# A minibinder at the surface of a RelE/ParE family toxin

The starting design was a helical minibinder of 81 residues that laid its second helix against the target, a RelE/ParE family toxin of a type II toxin-antitoxin system from Hyphomicrobiales. All structures and outcomes here were computed, and none was measured.

Target sequence: MECRIVFHAKAEAELEQLYEDIAERASPAVAWNFVVGIRDHCLGLSTFPQRGTERVEIMPGLRIIGYRRAVSIVFAVDGERVLILGIFYAGRNITPELLEERL

Starting sequence: HLSRREREERRRELEEILPLVEEVYRRYKAGTLPPEEESYYLVLIHAVAGGDPDVDYEAMSFEEILIYHYGKIRRQLAALQ

Predicted complex (target, then binder):
């Protein structure tokens, strides 16, 4: 079964910030390519939504996958839908408080 | 196929990131790299060097990833000479 991938508005904002961080230190083209790589990685969840580690200690049904050991992608599977809840890097904490407002 | 302008921009990107990789490695080996900075530098280095879809970075240590990218960046620069 294929799932539809939906990005929460806050996850989109986090991707935008990541783009800006990379573009400042390298270039817009480099930043764009990296962010597209993350989006493609997320789209791969459409056929394998049970990837990564379920983090029930944060919230039931919450899962995390890594991207190149540098970025954490937090998502939840809701029926035929995968909701991308957050994109975290640079030692940022993933907390229930932060994620509960996105469900 | 890169245009002449695109090749020059690529060369500059790689030339600028290579000293950073060297410095990050030195700090890591000296024990002066805060662990929270590791993912920040990996983001930049992955972004500039490009990832390989066949490599399982999640199974590699930070040091292994740095060494891998250092070699990759050097090969990319050589190919642009």
């Amino acid at each position: 079964m294929e799932c539809r991938i939906v990005f929460h508005a806050k996850a989109e904002a986090e991707l935008e910030q990541l783009y800006e961080d990379i573009a400042e230190r390298a270039s817009p083209a480099v930043a764009w390519n990296f962010v597209v790589g993350i989006r493609d990685h997320c789209l791969g969840l459409s056929t394998f939504p049970q990837r990564g580690t379920e983090r029930v200690e944060i919230m039931p049904g919450l899962r995390i996958i890594g991207y190149r050991r540098a970025v954490s992608i937090v998502f939840a599977v809701d029926g035929e839908r995968v909701l991308i809840l957050g994109i975290f890097y640079a030692g940022r904490n993933i907390t229930p408080e932060l994620l509960e407002e996105r469900l | 196929h890169l245009s002449r302008r695109e090749r020059e921009e690529r060369r500059r990107e790689l030339e600028e990131i290579l000293p950073l990789v060297e410095e990050v490695y030195r700090r890591y080996k000296a024990g002066t790299l805060p662990p929270e900075e590791e993912s920040y530098y990996l983001v930049l280095i992955h972004a500039v060097a490009g990832g390989d879809p066949d490599v399982d970075y999640e199974a590699m240590s930070f040091e292994e990833i740095l060494i891998y990218h250092y070699g990759k960046i050097r090969r990319q620069l050589a190919a642009l000479q």

Binder Val43 and Ala47 rested on a hydrophobic patch around target Ile22 and Phe34. The binder loop after helix 2 ran along target Gly66 to Arg69, while binder Ile65 met target Arg69 from helix 3. Each candidate was made from the parent sequence, the best design up to that point, and compared with it.

## The edge of helix 1

Candidate 1 changed glutamate 13 to leucine. Due to this mutation, the predicted interaction was reinforced. Glu13 had hydrogen-bonded to target Ser27, whereas leucine lay against target Ala26, suggesting that covering a small nonpolar surface was worth more than that bond. This became the parent sequence.

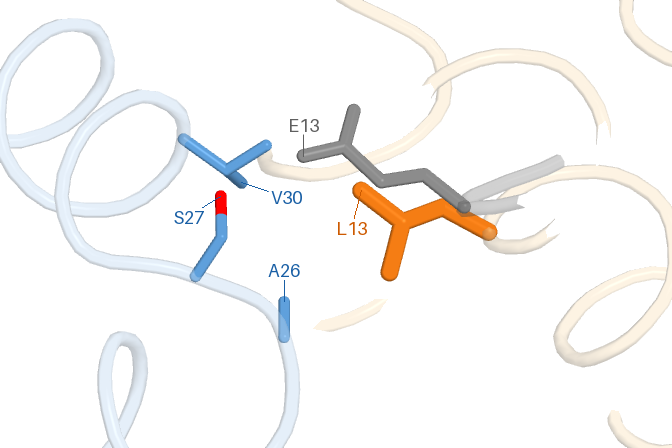
Glutamate 13 (gray) to leucine (orange), with target Ala26, Ser27 and Val30 in blue. These views use one predicted model apiece and draw its polar contacts as dashes; only those that persist from model to model count as bonds in the text.

## Around target Gly66 to Ala70

Candidate 2 changed glutamate 58 to aspartate and isoleucine 65 to lysine. This pair greatly weakened predicted affinity. Glu58 had hydrogen-bonded to the backbone of target Tyr67, Arg68 and Arg69, and Ile65 had leaned on that last arginine. The candidate could not be placed reliably, so lost reach and charge repulsion were only possible explanations.

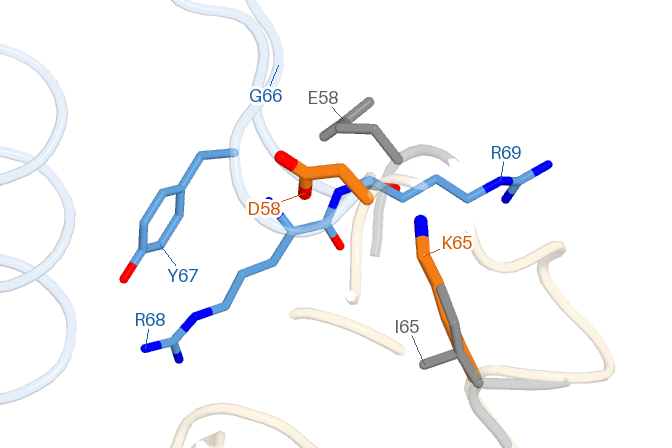
Glutamate 58 to aspartate and isoleucine 65 to lysine, overlaid on the earlier pose beside target Gly66 to Arg69.

For candidate 3, our calculations indicated that glutamate 58 to valine disfavored complex formation. Valine only grazed target Arg69, and its side chain could not replace the hydrogen bonds to the target backbone, which probably explained the loss.

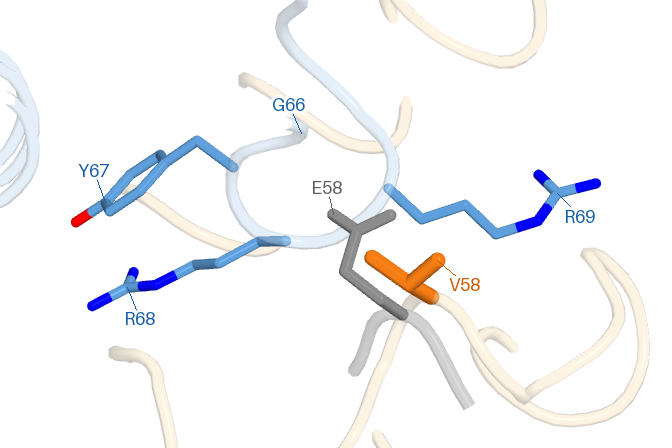
Glutamate 58 to valine, beside target Gly66 to Arg69.

In candidate 4, the expected effect of isoleucine 65 to aspartate was weaker binding. Despite its opposite charge, aspartate hardly reached target Arg69, and binder Glu58 lost contacts with target Gly66 and Tyr67. The long arginine side chain apparently suited a nonpolar neighbor here.

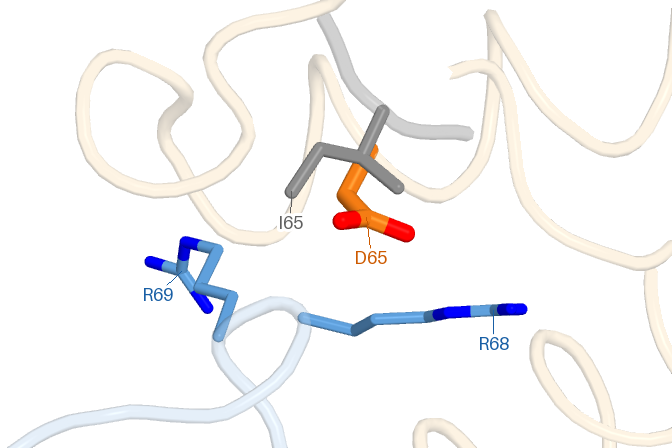
Isoleucine 65 to aspartate, near target Arg68 and Arg69.

## Helix 2 and the following loop

Once serine 39 was changed to valine, candidate 5 was predicted to grip the target more loosely than the parent sequence. Valine kept contact with target Ala70 and added nonpolar contacts with target Tyr89 and Ala90, but gave up serine's hydrogen bond to the Ala90 backbone. The extra bulk seemingly did not repay that loss.

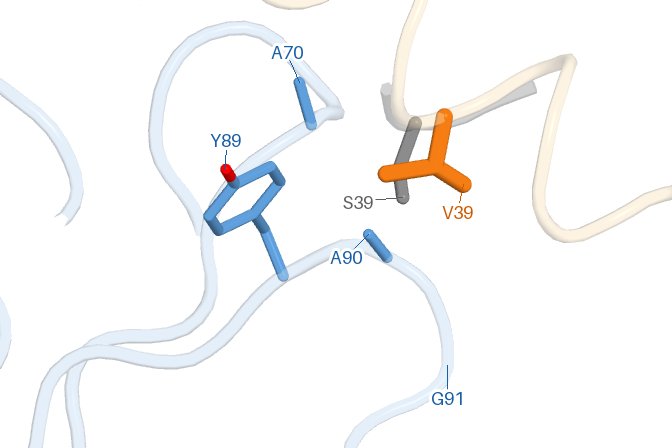
Serine 39 to valine, among target Ala70, Tyr89, Ala90 and Gly91.

Candidate 6 combined leucine 42 to alanine with tyrosine 57 to aspartate, which seemed highly unfavorable to modelled binding. Leu42 had skimmed target Arg68 to Ala70, and Tyr57 had rested against target Arg68. No dependable arrangement emerged for the candidate. Removing two large side chains may have stripped support from this target segment, but their effects could not be separated.

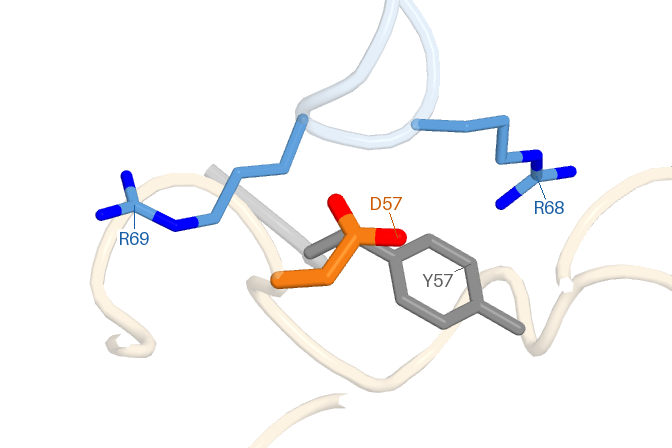
Tyrosine 57 to aspartate, near target Arg68 and Arg69.

Candidate 7 changed serine 39 to glycine and glutamate 58 to asparagine. Owing to the pair, the computed interaction was greatly reinforced. Gly39 gave up serine's contact with target Ala70 and bonded to target Ala90 backbone to backbone. Asn58 hydrogen-bonded to the target backbone at Gly66 and Arg69, where glutamate had used Tyr67 to Arg69.

Elsewhere, binder Glu38 gained a salt bridge to target Arg69, while binder Tyr40 and Leu42 settled against target Tyr89 and Ala70, respectively. Glycine may have let helix 2 sit closer, although neither mutation was tested alone. Both were carried into the new parent sequence.

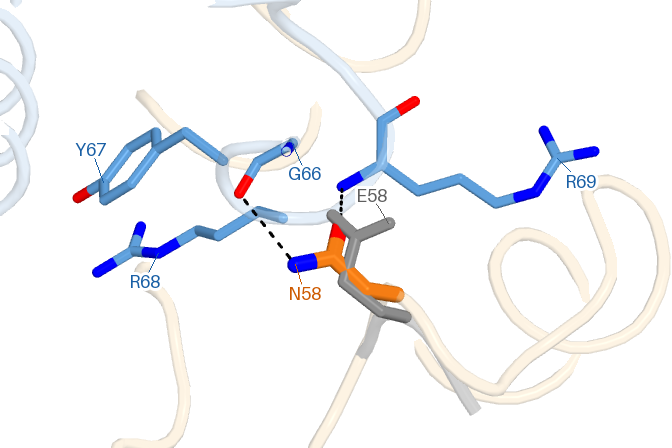
Glutamate 58 to asparagine, beside target Gly66 to Arg69.

## Helix 3 and the surroundings of target Arg69

Candidate 8 changed proline 19 to alanine and isoleucine 65 to valine. These left predicted affinity about as it was, and were not kept. Binder position 19 had no lasting target contact with either residue, and valine preserved the nonpolar contact with target Arg69.

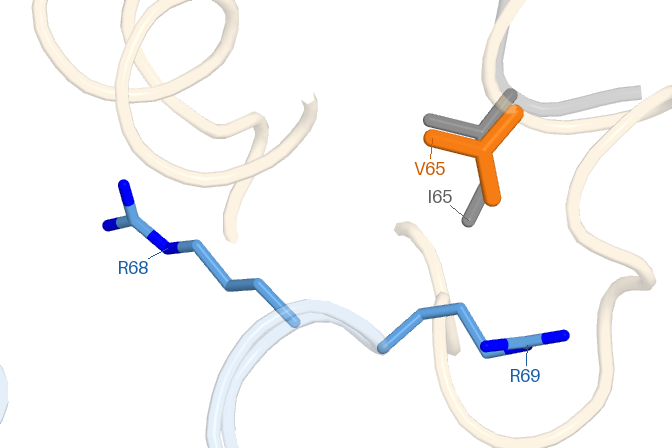
Isoleucine 65 to valine, near target Arg68 and Arg69.

For candidate 9, our calculations indicated that tyrosine 40 to aspartate with phenylalanine 62 to glutamate strongly disfavored complex formation. Asp40 still met target Tyr89 but lacked tyrosine's hydrogen bond to target Arg25. Glu62 formed a salt bridge with target Arg69, which phenylalanine had only brushed. However, binder Glu38 and Leu42 lost their hold on that arginine, and binder Gly39 lost its bond to target Ala90. The new salt bridge may simply have displaced the old one.

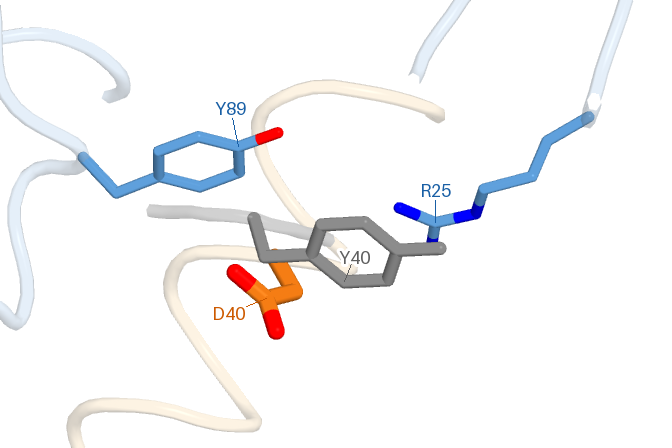
Tyrosine 40 to aspartate, with target Arg25 and Tyr89.

In candidate 10, the expected effect of asparagine 58 to aspartate was weaker binding. The hydrogen bond to the target backbone at Arg69 survived, but the one at Gly66 disappeared. An amide can donate a hydrogen bond to a backbone carbonyl and a carboxylate cannot, which plausibly separated these similarly shaped residues.

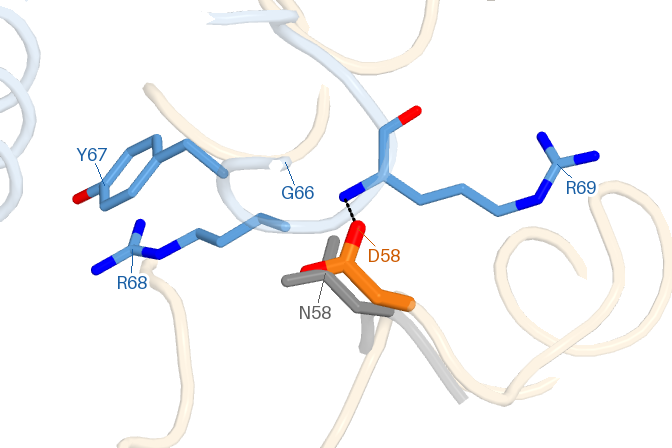
Asparagine 58 to aspartate, beside target Gly66 to Arg69.

Once serine 3 was changed to threonine and isoleucine 65 to valine, candidate 11 was predicted to hold the target about as tightly as the parent sequence, which was retained. Neither residue at binder position 3 engaged the target steadily, and valine again stood in for isoleucine against target Arg69.

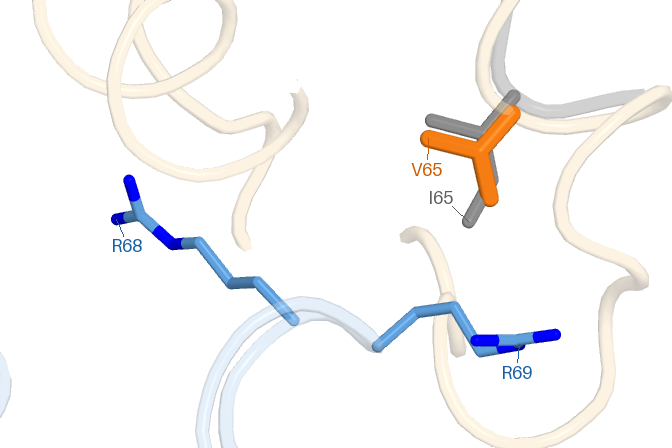
Isoleucine 65 to valine, with target Arg68 and Arg69.

Candidate 12 paired isoleucine 65 to valine with tyrosine 68 to methionine, which seemed inconsequential for modelled binding. Contact with target Arg69 persisted, and binder position 68 had no stable target partner before or after. The parent sequence stayed unchanged.

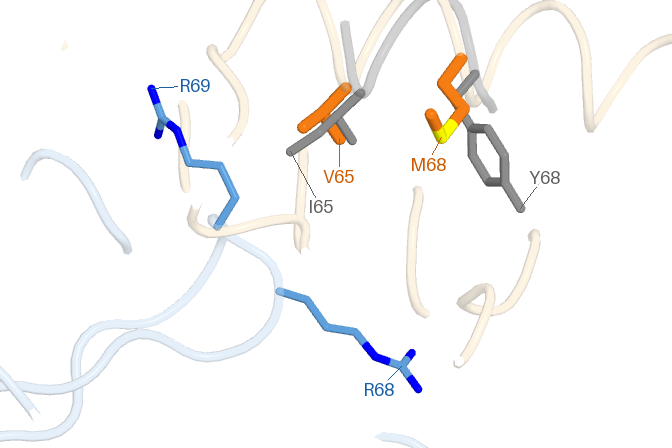
Binder isoleucine 65 to valine and tyrosine 68 to methionine, with target Arg68 and Arg69.

## The start of helix 2 and target Ala90

Candidate 13 changed tyrosine 28 to valine and glycine 39 to serine. Due to these mutations, the predicted interaction was severely undermined. Serine touched target Ala70 and still bonded to the target backbone at Ala90, but binder Tyr40 and Leu44 lost contact with target Tyr89 and Ile22, respectively. The restored side chain may have propped helix 2 away. Binder position 28 made no persistent target contact, though an effect on the fold remained possible.

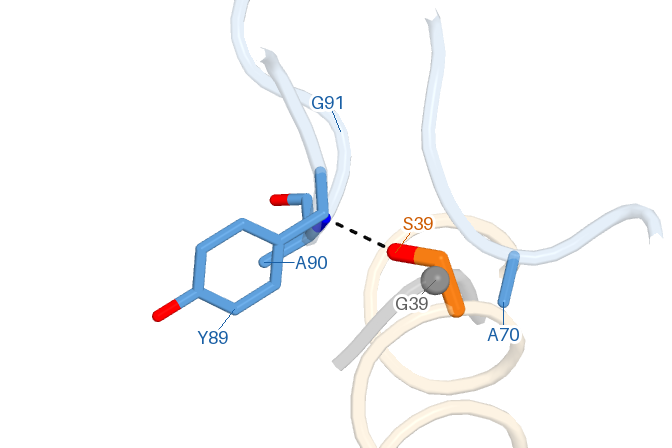
Glycine 39 to serine, among target Ala70, Tyr89, Ala90 and Gly91.

Candidate 14 changed glutamate 36 to lysine and glycine 39 to serine. The pair weakened computed affinity. Either residue at position 36 only skirted target Ala90 and Gly91. Serine hydrogen-bonded to the backbone of both, yet the same binder Tyr40 and Leu44 contacts vanished, along with that between binder Val43 and target Leu18. Local bonding apparently mattered less than the seating of the helix.

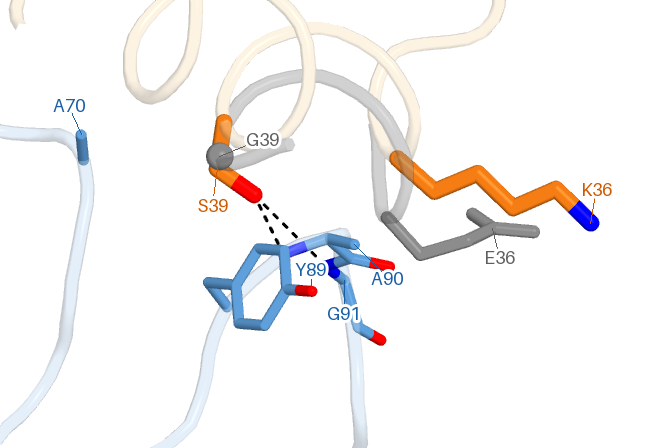
Glycine 39 to serine and glutamate 36 to lysine, with target Ala70, Tyr89, Ala90 and Gly91.

For candidate 15, our calculations indicated that glutamate 37 to glutamine was roughly neutral toward complex formation. Neither side chain engaged the target consistently, so the charge was probably dispensable. The mutation was not carried forward.

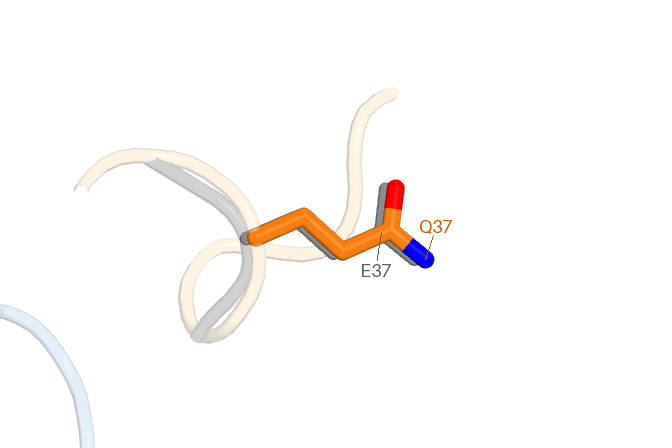
Glutamate 37 to glutamine, with no target residue near enough to draw.

In candidate 16, the expected effect of glycine 39 to serine with glycine 51 to alanine was much weaker binding. Ala51 made fuller contact with target Arg68 than glycine had. Serine again met target Ala70 and Ala90, while helix 2 lost contacts with target Leu18, Ile22 and Tyr89. Similar losses alongside three different partner mutations pointed to serine, without isolating it.

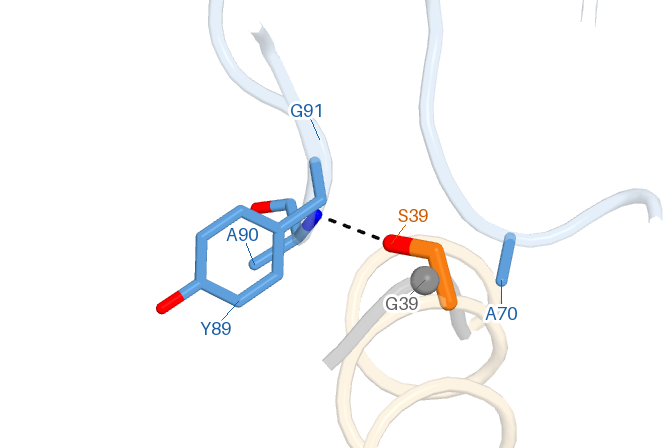
Glycine 39 to serine, beside target Ala70, Tyr89, Ala90 and Gly91.

## The interface as a whole

The best design was candidate 7, which carried glutamate 13 to leucine, serine 39 to glycine and glutamate 58 to asparagine. It was predicted to bind far better than the starting design, with a confidently modelled interface.

Final sequence: HLSRREREERRRLLEEILPLVEEVYRRYKAGTLPPEEEGYYLVLIHAVAGGDPDVDYNAMSFEEILIYHYGKIRRQLAALQ

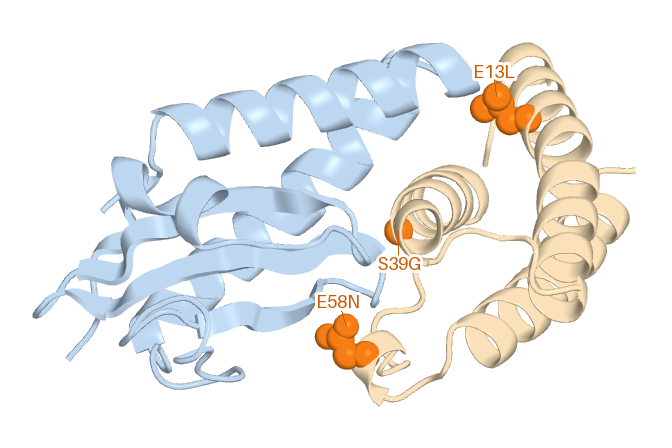
The final complex, with the target pale blue, the binder pale orange and side chains that differ from the start as orange spheres.

The predictions favored a closely seated helix 2. Binder Val43, Leu44 and Ala47 covered the hydrophobic patch of target Leu18, Ile22 and Phe34, and binder His46 bonded to the backbone of target Arg68, although these four positions were never varied. Around this core, the best binder had glycine at 39 against target Ala90, leucine at 13 against target Ala26, glutamate at 38 paired with target Arg69, and asparagine at 58 bonding to the target backbone. Either isoleucine or valine served at binder position 65.

The predictions disfavored valine at binder position 39, and probably serine too, as well as valine or aspartate at 58 and aspartate at 65. On the less direct evidence of paired mutations, they also favored keeping the large side chains of binder Tyr40, Leu42 and Tyr57. Although the site was rich in arginine, they gave no support to adding acidic residues at the expense of an existing fit.